Side-chain choices in a minibinder for molybdopterin synthase

This site on the bacterial molybdopterin synthase catalytic subunit poses a problem of mixed chemistry. Tryptophans and aliphatic side chains offer nonpolar surface, but they lie among glutamates, lysines and arginines, whose charges are costly to bury without a partner. Every verdict on binding here is computed from the interface of a predicted structure, and nothing is measured.

Target sequence: MFSAIVRERIDPAHVLTLIGADQDGASLLFLGVVRDHNDGRSVGGMRYDTYEEMAAEVLSEIVDEAARSAGTDRIATIHRTGELEVGEVSVAIAVSSPHRAQAYDASRYIIEEIKKRLPVWKKERYSDGAEEWVEGRTPRAPDVAHQAPGAPDVAPKADGS

Starting binder: HNYVGGISPEEVKERVAESVERILEELGIEYELLIKYDPKKNYIFIFIEIPPEENAEEVKEILEKRIKEEFSEYDKIYFLVINEGD

Predicted starting complex, target first:
């Protein structure tokens, strides 16, 4: 099993070299890639900020959980932090297992738990020069004083309950 | 280690966020706030971006003291406070 938080570019071919065993008949690679849009807005790039030491610990725990539940320890997961451009890989999850169901189950578990639990936060840079934290909470301007606490912020999907 | 047994991770995050927001608003500080909660480890991660003229270290110290006292049932509460532009 391998997990890391890195600032350099992720090489998907290298990640694939971190998995495999003679009993394995399936290999799966998941790539999270920076897209050129979000919610109809044009995206030029992004930055992930993170609690690096704690992110590494939480990522290691997620991988361990996936290995136990799926029944394979041939897992490599790398999450990038810092500045990314469109088309760059933000996360790579490689799994090999005797059969494909185990690899799908592990990969799905890892990406879903990363979104919920990993202390990484994304700031998107839009083509108009604006920057926004994805799912960030901000104080309302003077009109927030007329609304209940928890008034609409970015609709979060990062944390599944 | 679960403070109230049966409180959803979403409710934990909301309660923490509301308390952090109250403190920042008392201090008159603009912010962007994000929270992650790991229910398996009972860790709370609090990320705050504040204006460049504010003192991030002092804000972090105030929040750490007050939030850790209010939410003492959680094993770890981590704060990352940065200034805009950092």
């Amino acid at each position: 099993m391998f997990s890391a938080i890195v600032r350099e570019r992720i090489d998907p071919a290298h990640v694939l070299t971190l998995i495999g065993a003679d009993q394995d008949g399936a290999s799966l690679l998941f790539l999270g890639v920076v897209r050129d849009h979000n919610d109809g807005r044009s995206v030029g790039g992004m930055r992930y900020d993170t609690y690096e030491e704690m992110a590494a610990e939480v990522l290691s725990e997620i991988v361990d959980e996936a290995a136990r539940s799926a029944g394979t320890d041939r897992i490599a997961t790398i999450h990038r932090t810092g500045e990314l451009e469109v088309g760059e890989v933000s996360v790579a999850i490689a799994v090999s297992s005797p059969h494909r169901a185990q690899a799908y189950d592990a990969s799905r578990y890892i990406i879903e738990e990363i979104k919920k639990r990993l202390p990484v936060w994304k700031k998107e840079r839009y083509s108009d020069g604006a920057e926004e934290w994805v799912e960030g909470r901000t104080p309302r301007a003077p009109d927030v004083a007329h609304q209940a606490p928890g008034a609409p912020d970015v609709a979060p999907k990062a944390d599944g309950s | 280690h679960n403070y109230v047994g049966g409180i959803s991770p979403e409710e934990v995050k909301e309660r923490v966020a509301e308390s952090v927001e109250r403190i920042l608003e008392e201090l008159g500080i603009e912010y962007e706030l994000l929270i992650k909660y790991d229910p398996k480890k009972n860790y709370i991660f609090i990320f705050i971006e504040i204006p460049p003229e504010e003192n991030a270290e002092e804000v972090k110290e105030i929040l750490e003291k007050r939030i850790k006292e209010e939410f003492s049932e959680y094993d770890k509460i981590y704060f990352l406070v940065i200034n805009e532009g950092d």

The binder lays three strands across the site, while its first helix meets target R137. Each round mutates the incumbent, the best design so far, and is judged against it.

Round 1 makes K40I in a binder loop, where the lysine rests against target E65 and R117. Following this mutation, predicted binding is enhanced, and the variant becomes the incumbent. I40 still touches target R117, and binder Y43 gains contact with target V58. Isoleucine probably suits the arginine's hydrocarbon stem without setting a second positive charge beside it.

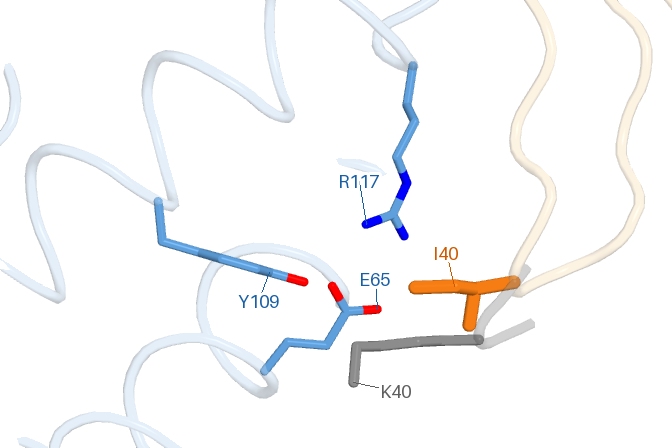
K40I beside target E65, Y109 and R117, with the old side chain gray, the new one orange and target residues blue. Here and below, any dashes link polar atoms that lie close in one sampled model; a bond that most other predictions lack is treated as absent in the text.

Round 2 pairs P39L with F45L. The loop proline touches target R117, and the second-strand phenylalanine covers target M54, V58, P119 and W121. For this binder, the pair is predicted to hinder binding severely and is dropped. The variant cannot be placed reliably on the target. Leucine may underfill the nonpolar patch, or the loop may need proline's rigidity.

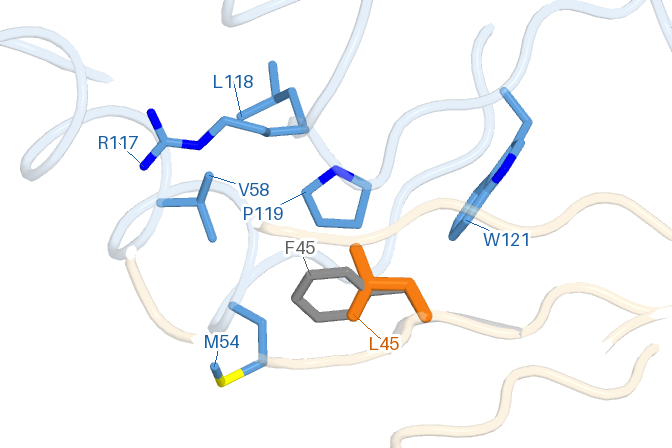
F45L, superimposed on the earlier design's pose, near target M54, V58, P119 and W121.

Round 3 combines L34A, at a first-strand leucine touching target W121, W133 and G136, with K41Q, at a loop lysine against target E61. Introduced into the incumbent, they produce essentially no net change in modelled binding, and the incumbent stays. A34 reaches only target W121, while Q41 still meets target E61. Both mutations may be harmless, or their effects may cancel.

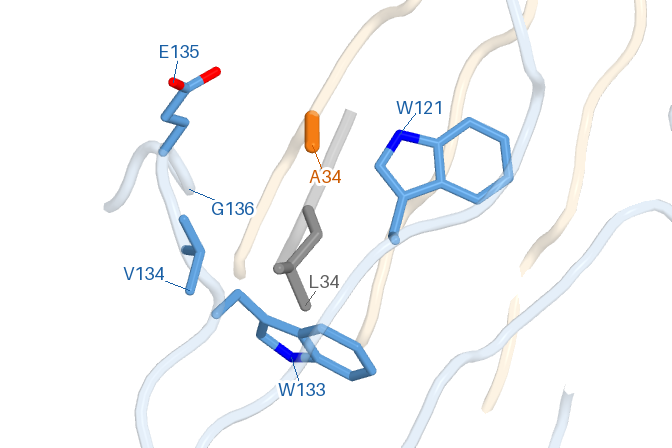
L34A with target W121, W133 and G136.

Round 4 tests K41Q, facing target E61, together with E32V, at a first-strand glutamate lying against target W133 and T138. The predicted binding outlook is positive, and both mutations are carried forward. V32 meets target W133 and G136, Q41 keeps its contact, and binder Y43 gains a hydrogen bond to target E61. Valine plausibly suits a tryptophan ring better than a carboxylate does, although neither mutation is tested alone.

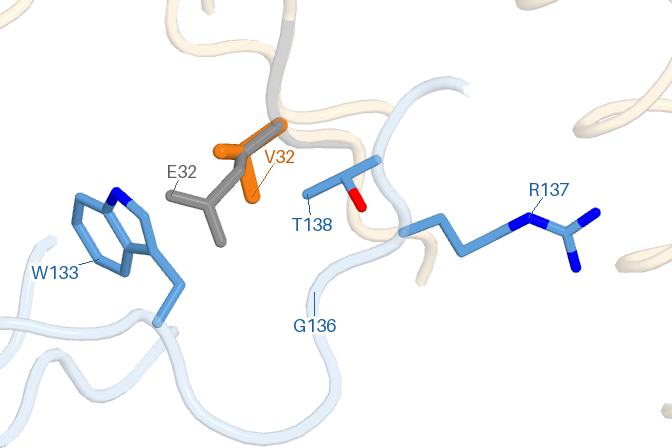
E32V with target W133, G136, R137 and T138.

Round 5 introduces V32R and I40D. The valine touches target W133 and G136, and the isoleucine now touches target E65 and R117. Set against the incumbent, the variant is predicted to bind far worse. R32 reaches target W121, W133 and T138 and hydrogen-bonds to the W133 backbone, but D40 has no lasting contact, and binder L34 and K36 each lose a tryptophan contact. Charges here may disrupt more packing than they repay.

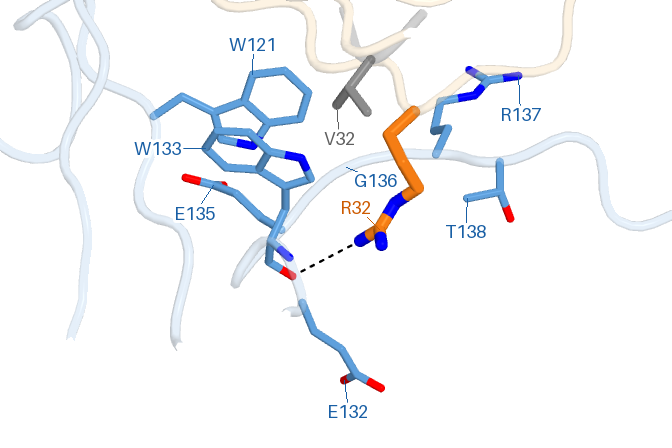
V32R with target W121, W133, G136 and T138.

Round 6 joins L34A to E49F. The leucine spans target W121, W133 and G136, while the second-strand glutamate forms a salt bridge with target K123 and a hydrogen bond with target W133. The computed outcome for engagement of the target is a large loss. A34 retains only target W121, and F49 touches target W133 with neither polar bond. Since L34A is tolerated in round 3, albeit in another background, E49F is the likelier cause.

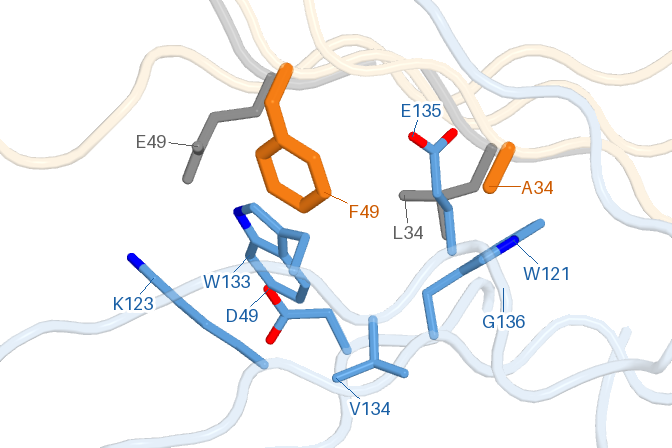
L34A and E49F with target W121, K123 and W133.

Round 7 makes L33W and K36L in the first strand. L33 lies against target R137 and pairs with its backbone. K36 touches target W121 and hydrogen-bonds to the backbone of target K115, L118 and V120. Following these mutations, predicted binding is greatly reduced. L36 touches target R117 and P119, but its side chain cannot donate hydrogen bonds. W33 keeps the backbone pairing, yet binder E14, A17 and E21 all lose target R137. Either disruption could account for the result.

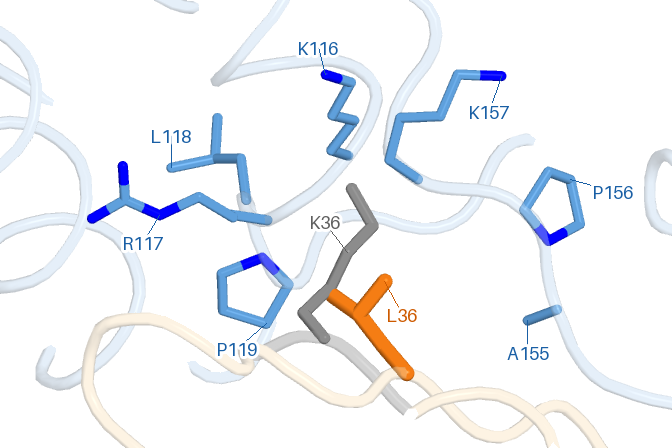
K36L with target K116, R117, L118 and P119.

Round 8 tries D38E and Q41Y. The first-strand aspartate forms a salt bridge with target R117 and sits near the like charge of target E61, which the glutamine touches. For this binder, the pair is expected to hinder binding strongly. E38 keeps the salt bridge and Y41 still meets target E61, so the contacts do not explain the loss.

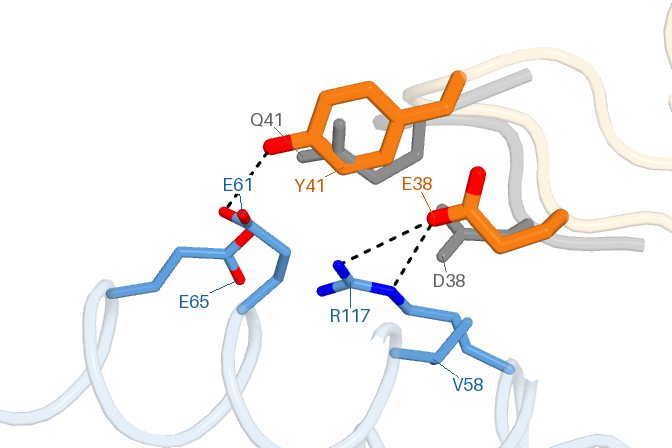
D38E and Q41Y with target V58, E61, E65 and R117.

Round 9 makes only L33I, where leucine both touches target R137 and bonds to its backbone. Introduced into the incumbent, it produces no appreciable change in predicted binding and is not retained. I33 keeps the backbone hydrogen bond but gives up the packing, which suggests that this packing contributes little.

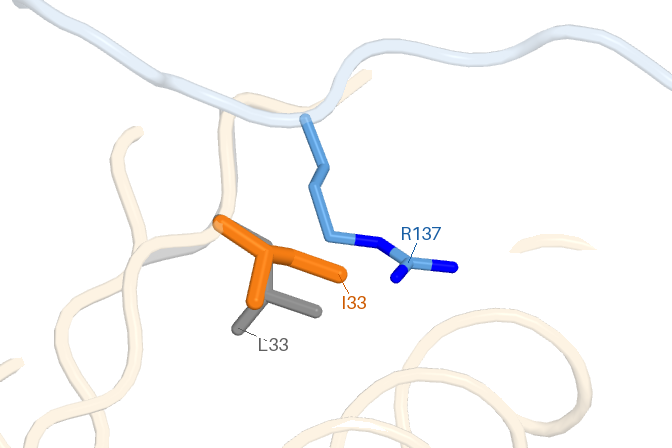
L33I beside target R137.

Round 10 combines Y31H, at a loop tyrosine against target T138 and P139, with F45E, over target M54, V58, P119 and W121. The computed binding outlook is strongly negative, and no dependable bound arrangement emerges. Burying a carboxylate in that patch should be costly. Both replacements of F45 end this way, although each comes with a second mutation.

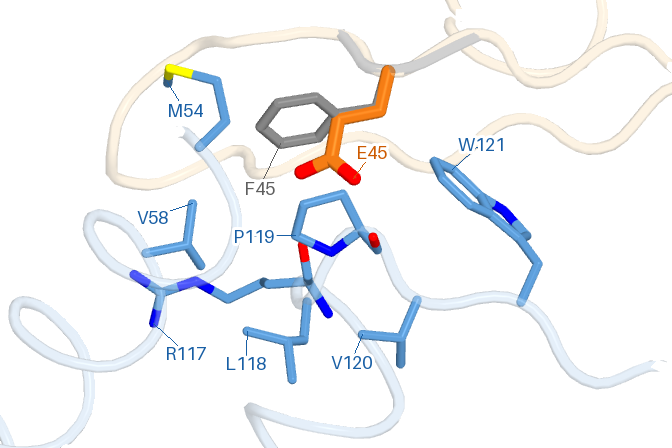
F45E, superimposed on the earlier design's pose, near target M54, V58, P119 and W121.

Round 11 pairs E14W with F47P. The helical glutamate forms a salt bridge with target R137, and the second-strand phenylalanine contacts target D49, W121 and W133. Compared with the incumbent, the variant's modelled binding is judged worse. W14 only grazes target R137, and P47 keeps just target W121. The lost bridge, the lost ring and proline's poor fit in a strand may all contribute.

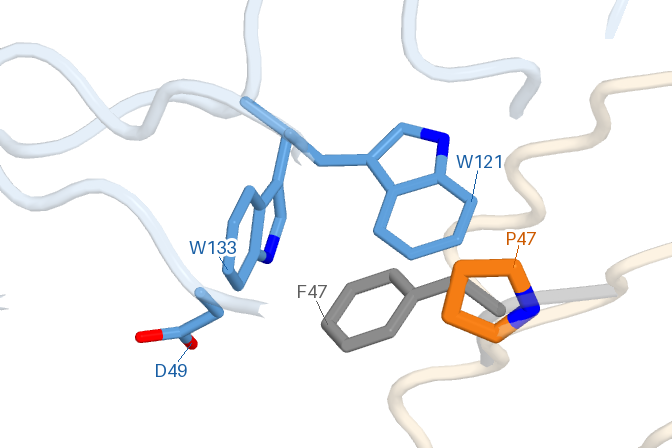
F47P with target D49, W121 and W133.

Round 12 makes L34N and L80S. The first leucine covers target W121, W133 and G136, and the other, on the third strand, meets target Y51. The predicted outcome for engagement of the target is a loss. N34 touches only target W121, and S80 scarcely reaches target Y51. Small polar side chains probably cover these aromatic surfaces poorly, though round 3 cautions against blaming the lost L34 contacts alone.

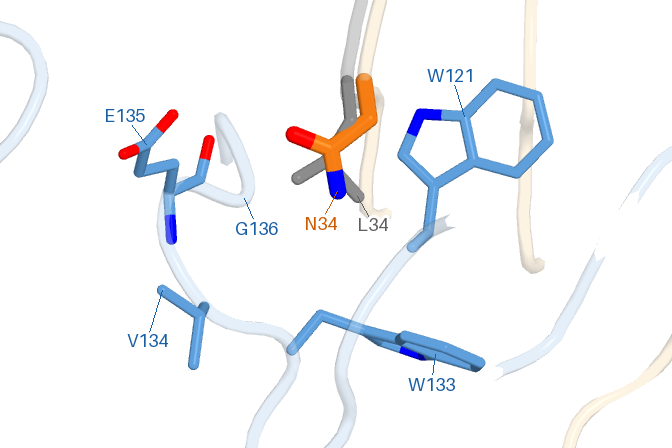
L34N with target W121, W133 and G136.

Round 13 makes V4L, at a binder loop position with no persistent target contact. Following this mutation, predicted binding is essentially unaltered, and the incumbent stays. The leucine also finds no steady partner, which probably explains the indifference.

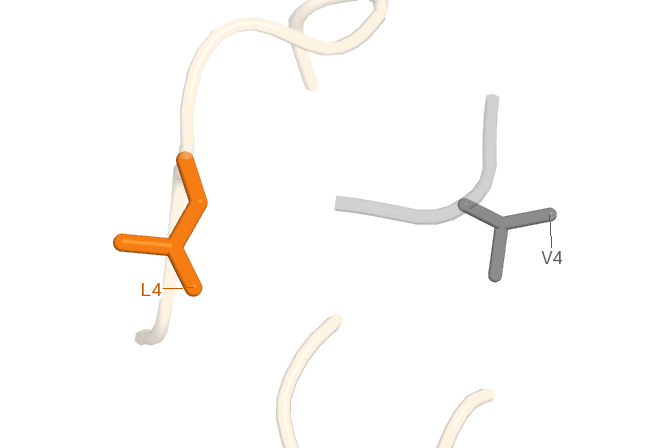
V4L, with the old binder superimposed on the new pose and no target residue near enough to draw.

Round 14 introduces Y37Q and D38S in the first strand. The tyrosine only brushes target K116 and R117, whereas the aspartate forms a salt bridge with that arginine. For this binder, the pair is predicted to hinder binding greatly. Q37 remains peripheral. Binder S38 and Q41 hydrogen-bond to target R117, but the salt bridge is gone, as is the packing of binder I40 against the arginine. Neutral hydrogen bonds appear to be a poor substitute.

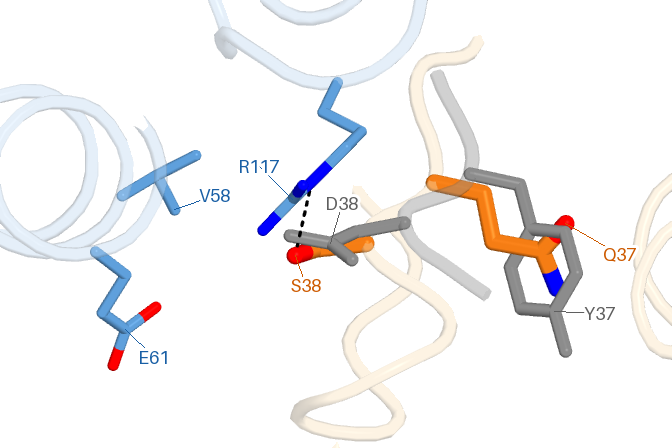
D38S and Y37Q with target V58, E61 and R117.

Round 15 combines L33I, at the leucine paired with target R137, and I50L, at a second-strand residue without steady target contact. Introduced into the incumbent, they produce a gain in predicted binding, and both are kept. I33 holds the backbone bond, L50 makes no lasting contact, and binder P39 picks up contact with target R117. Because L33I alone is neutral, the gain seems to require I50L, perhaps through packing within the binder, although the contacts do not establish this.

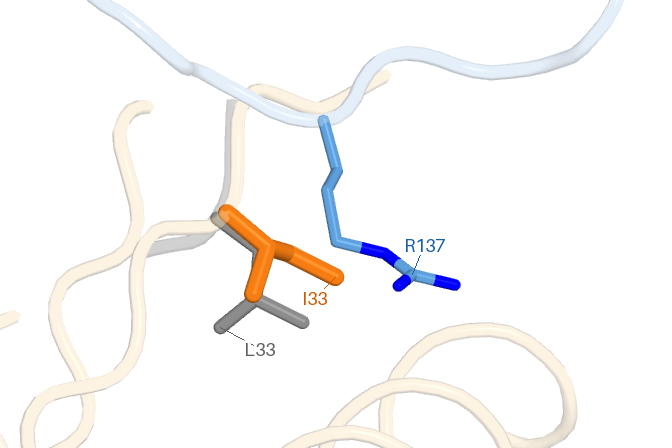
L33I next to target R137.

This variant is the best design overall. It carries E32V, L33I, K40I, K41Q and I50L, has a confidently modelled interface, and is predicted to bind far better than the starting binder.

Final binder: HNYVGGISPEEVKERVAESVERILEELGIEYVILIKYDPIQNYIFIFIELPPEENAEEVKEILEKRIKEEFSEYDKIYFLVINEGD

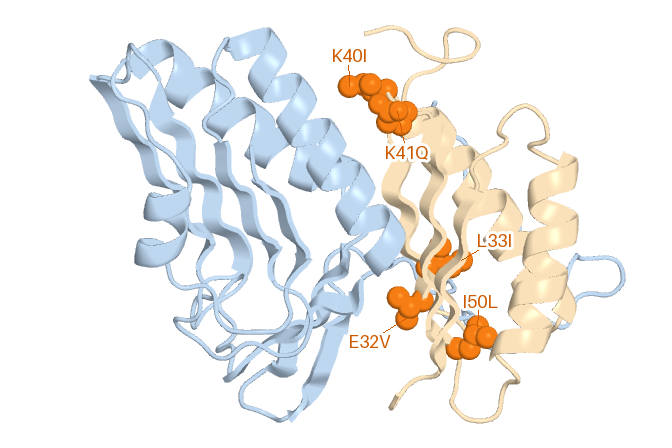
The final complex, with the target pale blue, the binder pale orange and the side chains that differ from the start as orange spheres.

The predictions favor a binder with an aromatic centre: F45 over target M54, V58, P119 and W121, and F47 against target W121 and W133. Around it they favor aliphatic side chains, with V32 and L34 on target W133, L80 on target Y51 and I40 along target R117, beside a neutral Q41. Charges are favored where they have specific partners: K36 with the backbone of target L118 and V120, D38 with target R117, E49 with target K123, and E14 and E21 with target R137. Binder position 33 contributes a backbone bond and accepts leucine or isoleucine, and position 50 appears to prefer leucine.

Most of these preferences are inferred from paired mutations. With that caution, the predictions argue against replacing the central rings, placing charges at binder positions 32 and 40, enlarging positions 38 and 41 together, and trading a salt bridge or a hydrogen bond to the target backbone for nonpolar bulk.